User: A tyrosine sits on a helical stretch at this site, among strands and loops rich in phenylalanine, leucine and proline. The target is a DUF4625 domain-containing protein from the Bacteroidota/Chlorobiota group, and the design is a 66-residue minibinder.

Target: MKYLSCVLLFTTLLLVSSCKDNSTEATDEFSNVLTLGTGLNPQNLFQLTGEGTAFTKNTPIFFRLESKDDMAGSTVRIKIELKTNGTYGENKSFDFPNPQSYGHILLSSFTLDAAGSYRATGILVTGNKTLATKEFVVN

Starting binder: QQFYVDRFNESVERITQYQYDGDRPGAIREAREHIQVVKENAGQIEPEQVDLMLNLLGQLLEQLLQ

In silico complex, binder last:
Amino acid sequence: MKYLSCVLLFTTLLLVSSCKDNSTEATDEFSNVLTLGTGLNPQNLFQLTGEGTAFTKNTPIFFRLESKDDMAGSTVRIKIELKTNGTYGENKSFDFPNPQSYGHILLSSFTLDAAGSYRATGILVTGNKTLATKEFVVN
Amino acid sequence: QQFYVDRFNESVERITQYQYDGDRPGAIREAREHIQVVKENAGQIEPEQVDLMLNLLGQLLEQLLQ
Repeated sequence: MKYLSCVLLFTTLLLVSSCKDNSTEATDEFSNVLTLGTGLNPQNLFQLTGEGTAFTKNTPIFFRLESKDDMAGSTVRIKIELKTNGTYGENKSFDFPNPQSYGHILLSSFTLDAAGSYRATGILVTGNKTLATKEFVVN
Repeated sequence: QQFYVDRFNESVERITQYQYDGDRPGAIREAREHIQVVKENAGQIEPEQVDLMLNLLGQLLEQLLQ
């Protein structure tokens, strides 16, 4: 009776080990990157189209923020700094909820009403963690 | 489903064109209308796409109303 109980325990442990290997690989695919563009890719809404660093005032600037950290349920801040006399200073901030469904990737947009040289910074608000930056211009 | 993705992309393009043309009321109207289209059809759209669509349209609208 004791011998048979030990055999059953060993078989259940093998099933758990298989699940762990799959979850580890999924988490290594993300990086901390902020990308800007003019729209969303019609073939994959989780990608941008018109990627670049030059935009038109009073139209949406689309962004894709990728994070090594799971951002699900977190608020992300896009801090916008304007370059004045060669120095970046805070101009605006935009707060974005990050729904549970896509965790490591946030796509949204913001609009600026003045031409200039800018820097966008993606921040996880809860931990005040800077994820990525991107310099751009608005004409 | 691709049908709703295509309609969403067309709506965002119209909002962008309204903003480029300086037609802020048109942009607001389109954003509000398409938010309702997504909500009314959410059961036919992948959940993560519904979240993306509503978040993006909601942010466009919020910024237009400021």

Reply: That tyrosine is the target's Y102, and the binder meets the site with helices 1 and 3. Every structure and effect on binding here is computed by a prediction model, not measured. Each trial mutates the baseline, meaning the best binder so far.

User: Is binding to the target enhanced by the T16I and Q59N variant?

Reply: No, predicted binding is diminished. On helix 1, I16 keeps threonine's contact with target P60 and adds F62. On helix 3, the shorter N59 still touches target F96, but hydrogen-bonds to S108 instead of the D95 backbone. Binder L52 also loses target Y102. Neither mutation can be blamed alone.

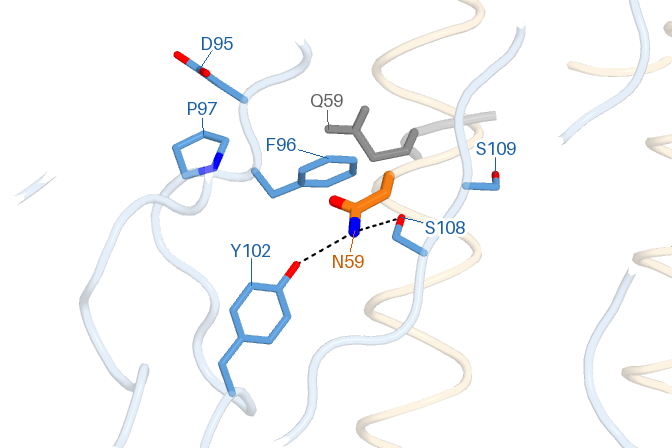
Q59N near target D95, F96 and S108, with the old side chain gray, the new one orange and target residues blue. In every panel, a dashed line is a polar contact in that particular model; the text follows the consensus of the predictions, so the two can differ.

User: Does Q63W compromise recognition of the target?

Reply: Yes, predicted recognition is severely compromised. Q63, on helix 3, rests against target F94 and hydrogen-bonds to the S109 backbone. The variant cannot be placed reliably, so its contacts are unknown, but a bulky indole may fit poorly where a slim amide reaches the strand.

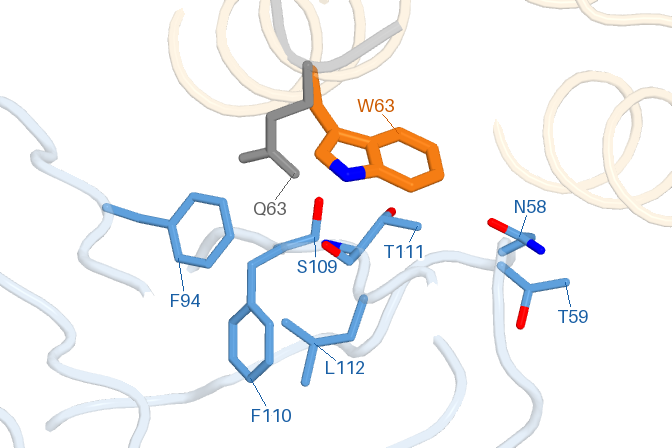
Q63W, overlaid on the earlier design's pose, near target F94, S109 and T111.

User: Would you expect Q59L with Q63V to loosen this binder's hold?

Reply: Yes, the modelled hold loosens greatly, and no dependable arrangement emerges. Both glutamines hydrogen-bond to target backbone, at D95 and S109. Hydrocarbon side chains cannot do that, which plausibly explains the joint loss.

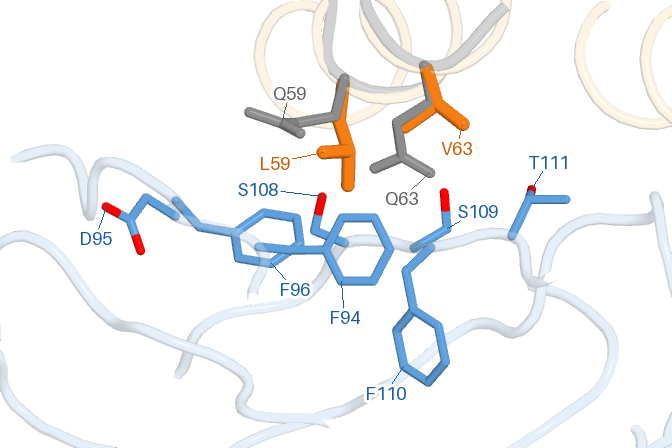
Q59L and Q63V, overlaid on the earlier design's pose, near target F94, D95, F96 and S109.

User: Would N9W be considered an affinity-maturing change?

Reply: No, it erodes predicted affinity. N9, on helix 1, lies against target P42. Tryptophan instead reaches target G39, L40 and F62, while binder V12 loses its own contact with F62. The large ring seems to displace existing packing.

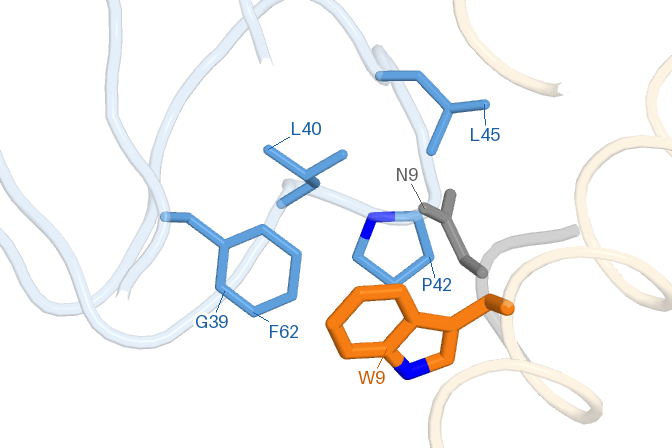
N9W near target G39, L40, P42 and F62.

User: Tell me whether the Q59V variant gains or loses affinity.

Reply: It loses a great deal of predicted affinity, and its placement is uncertain. Valine cannot make glutamine's hydrogen bond to target D95, may fall short of F96, and suits a helix less well. Any of these could contribute.

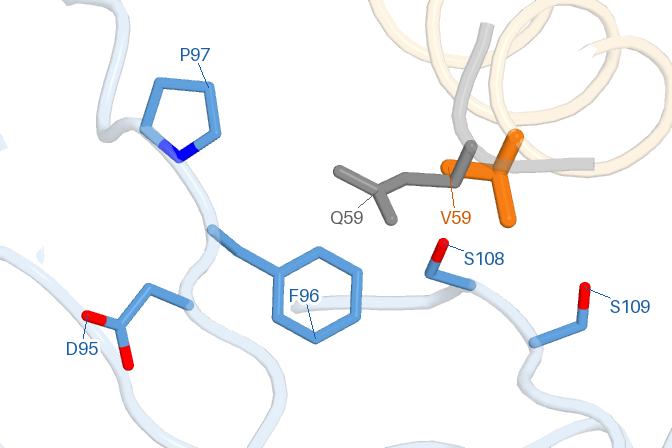
Q59V near target D95, F96 and S108.

User: Does D51N impair binding to the target?

Reply: Yes, predicted binding is badly impaired. D51, on helix 3, touches and hydrogen-bonds to target S101, whereas the variant has no trustworthy docked position. Since asparagine is nearly the same size, the carboxylate's charge or strength as a hydrogen-bond acceptor probably matters.

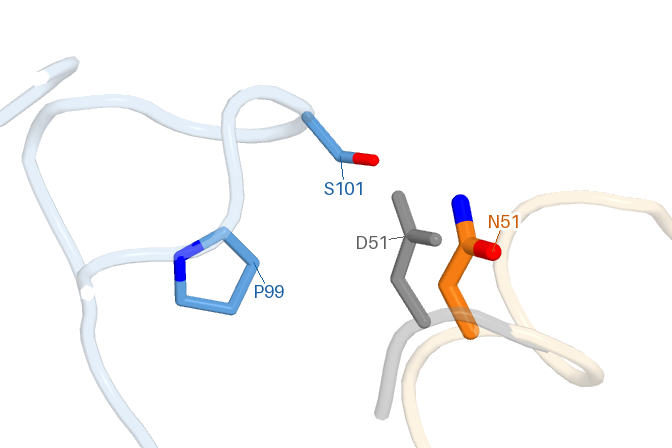
D51N near target P99 and S101.

User: Is binding enhanced by N9F together with D51Y?

Reply: No, computed binding is sharply diminished, and the complex is too uncertain to read. Aromatic rings replace the small residues that meet target P42 and S101. Losing the aspartate may be enough, given D51N, but this trial does not separate the mutations.

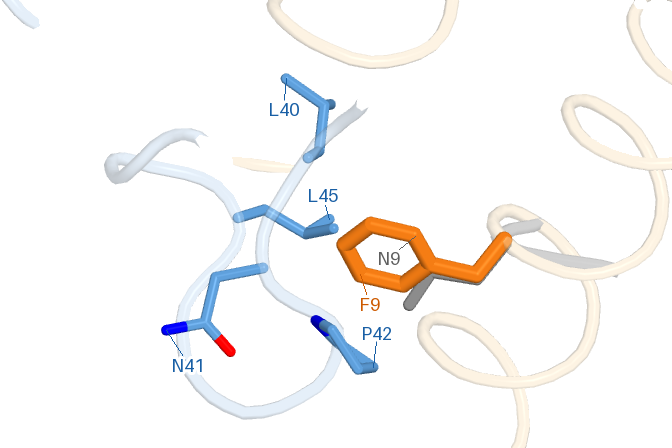
N9F, overlaid on the earlier design's pose, near target L40, P42 and L45.

User: Does E48R compromise recognition of the target?

Reply: No, predicted recognition improves greatly, and this variant replaces the starting design as the baseline. E48, on helix 3, touches target F46 and S101, while R48 touches only F46, so the contacts do not explain the gain. Arginine may suit the aromatic ring better, or removing a negative charge may help.

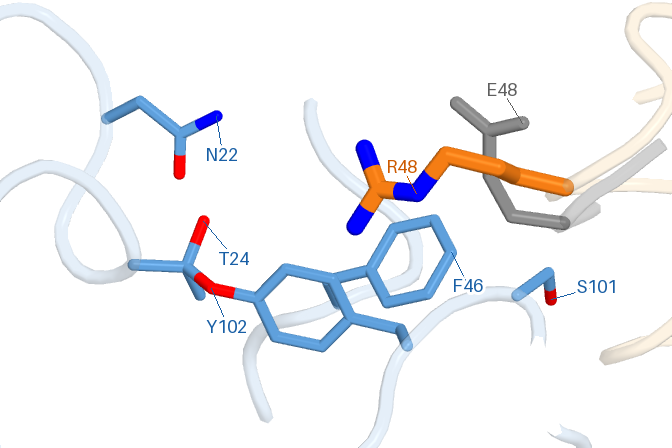
E48R near target F46, S101 and Y102.

User: Would you expect Y20D to loosen the hold on the target?

Reply: Yes, it loosens in the prediction. Y20, on helix 1, spans target T56 and T59, but aspartate reaches only T59. The ring probably covers surface that a short, charged side chain cannot.

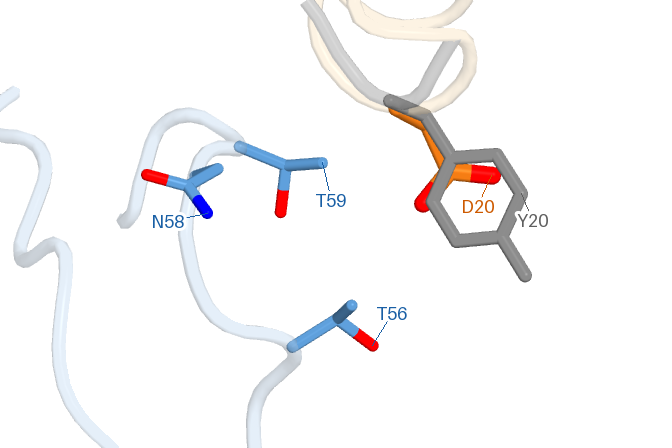
Y20D near target T56, N58 and T59.

User: Would D6E count as an affinity-maturing mutation?

Reply: No, predicted affinity stays about flat, and the baseline keeps D6. Neither acid makes lasting contact with the target from this helix 1 position, and the charge is conserved.

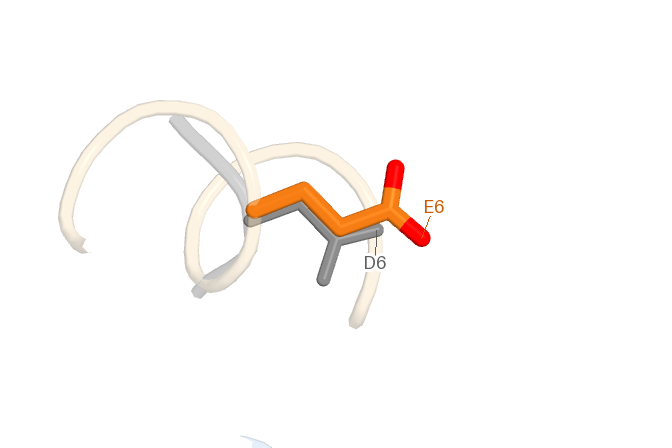
D6E, with no target residue close enough to draw.

User: Tell me whether the Q1S and N9V variant gains or loses affinity.

Reply: It gains predicted affinity, and both mutations join the baseline. Binder residue 1, at the loop-like start of the chain, has no stable target contact either way. V9 keeps target P42, and its small nonpolar side chain may suit the proline ring better. Elsewhere, binder V5 gains target P42, binder Q49 gains target L45, and binder R48 hydrogen-bonds to the target's Y102 backbone, while binder T16 loses target T59. Neither mutation is tested alone, so the credit belongs to the pair.

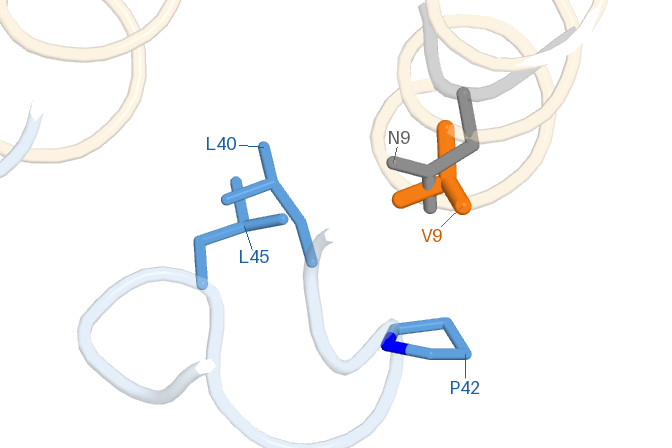
N9V near target L40, P42 and L45.

User: Does D6N impair binding?

Reply: No, predicted binding is left essentially intact, and the baseline stands. Both side chains only graze target P42. Binder N55 loses target P99, at no evident cost.

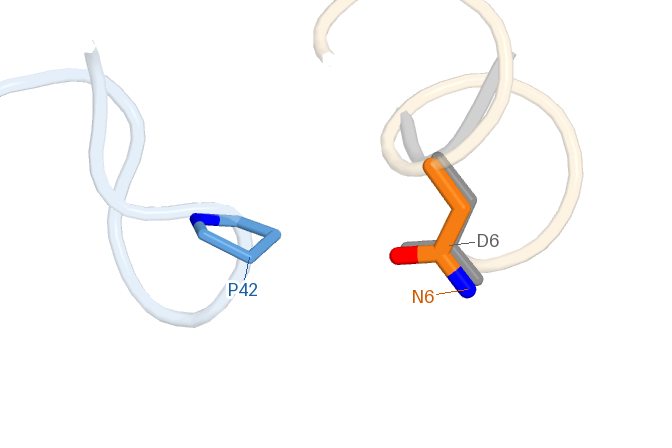
D6N near target P42.

User: Is binding enhanced by the L52F and Q59N variant?

Reply: No, modelled binding is diminished. L52, on helix 3, nestles among target L45, F46 and Y102. Phenylalanine gives up F46 but adds target L40, L107 and a hydrogen bond from its own backbone to Y102. N59 keeps target F96 and bonds to S108.

Nearby, binder Q49 loses target L45, binder L56 loses target S108, and binder V12 gains target L40. Binder R48 trades its bond to the target's Y102 backbone for one from its own backbone to that residue. The new contacts apparently do not repay the rearrangement, though either mutation could be responsible.

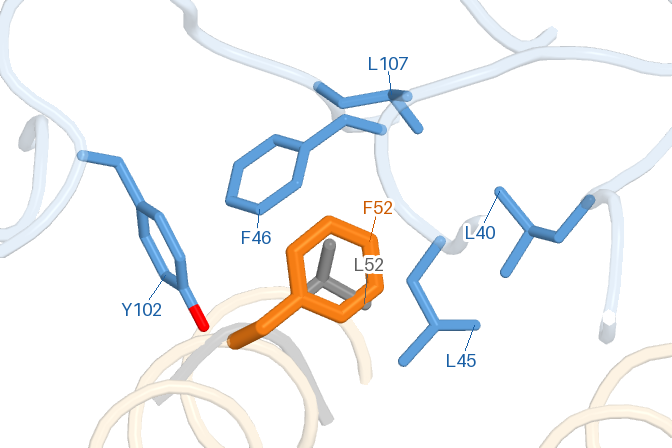
L52F near target L40, L45, F46, Y102 and L107.

User: Does Q49N compromise recognition of the target?

Reply: No, predicted recognition improves, and N49 enters the baseline. Both amides lean on target L45 from helix 3. Binder L52 picks up target L107, while binder N55 loses target P99. The shorter side chain may let the helix settle better, although the contacts show little of why.

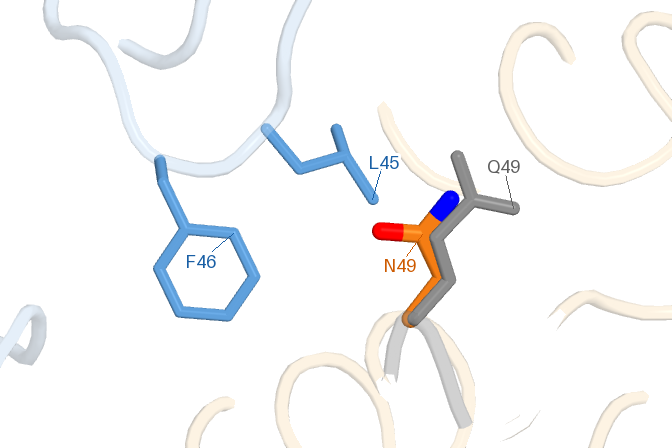
Q49N near target L45 and F46.

User: Would you expect L52W to loosen the binder's hold?

Reply: Yes, the predicted hold loosens greatly. Tryptophan keeps target L45, Y102 and L107 and bonds to Y102 through its backbone, but loses F46. Binder R48 loses its packing against target S101 and its bond to the Y102 backbone, and binder N49 loses target L45. New contacts from binder V12 to target L40 and binder Q63 to target F110 do not compensate. The pocket appears better sized for leucine, which also fits the L52F trial.

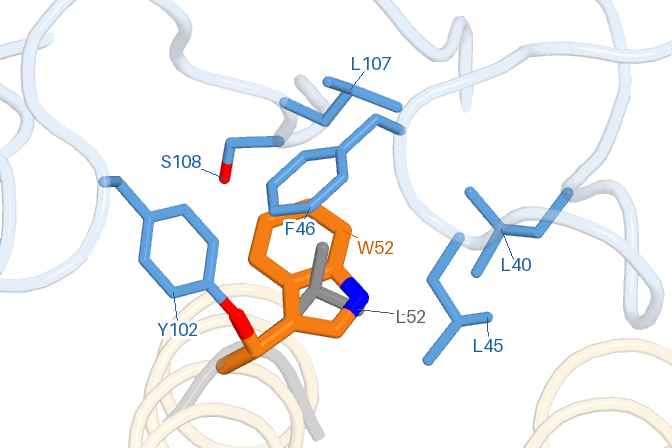
L52W near target L45, F46, Y102 and L107.

User: Would R48H with L60Y be considered affinity-maturing?

Reply: No, the pair erodes predicted affinity severely. Histidine keeps target F46 but lacks arginine's contact with target S101 and its hydrogen bonds to the S101 and Y102 backbone, perhaps for want of reach. On the same helix, Y60 touches target P60 as leucine does. Binder L56 loses target L40 and S108, while binder Q63 gains target F110. Each mutation's share is unresolved.

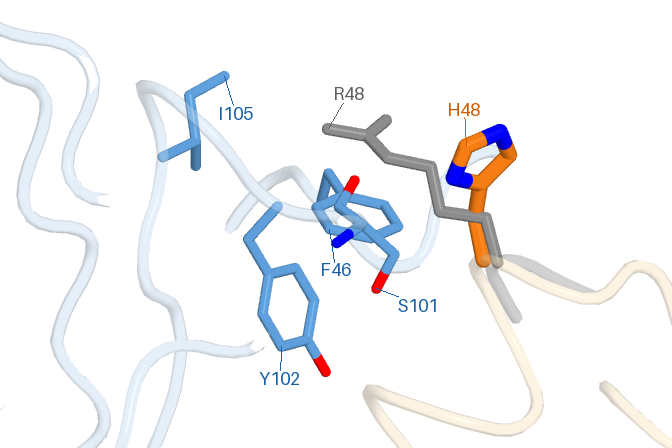
R48H near target F46, S101 and Y102.

User: Which design ranks highest, and what does this target want from a binder?

Reply: The best carries Q1S, N9V, E48R and Q49N. It is predicted to bind far better than the start, with a confidently modelled interface.

Final binder: SQFYVDRFVESVERITQYQYDGDRPGAIREAREHIQVVKENAGQIEPRNVDLMLNLLGQLLEQLLQ

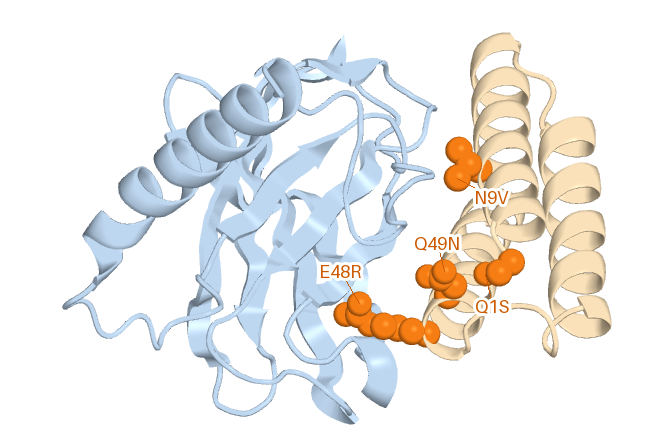
The final complex, with the target pale blue, the binder pale orange and side chains that differ from the start as orange spheres.

On binder helix 3, the predictions favor arginine at 48, against target F46 and bonded to the S101 and Y102 backbone. They favor asparagine at 49 beside target L45, aspartate at 51 for target S101, and leucine at 52 among target L45, F46, Y102 and L107. Glutamine fares best of the residues tried at 59, beside target F96, and at 63, where it touches target F94 and bonds to the S109 and T111 backbone.

On helix 1, they favor tyrosine at 20 across target T56 and T59, and valine at 9 against target P42, though valine is tested only alongside Q1S. Binder V5, F8, V12 and L56 supply further nonpolar contacts but are never varied, and position 6 tolerates both substitutions tried.

The predictions argue against large rings at binder positions 9, 52 and 63, against shortening residues 20 or 59, and against neutralizing D51. They favor side chains that fit the nonpolar patch without displacing their neighbours, flanked by polar groups that reach the target's backbone and S101.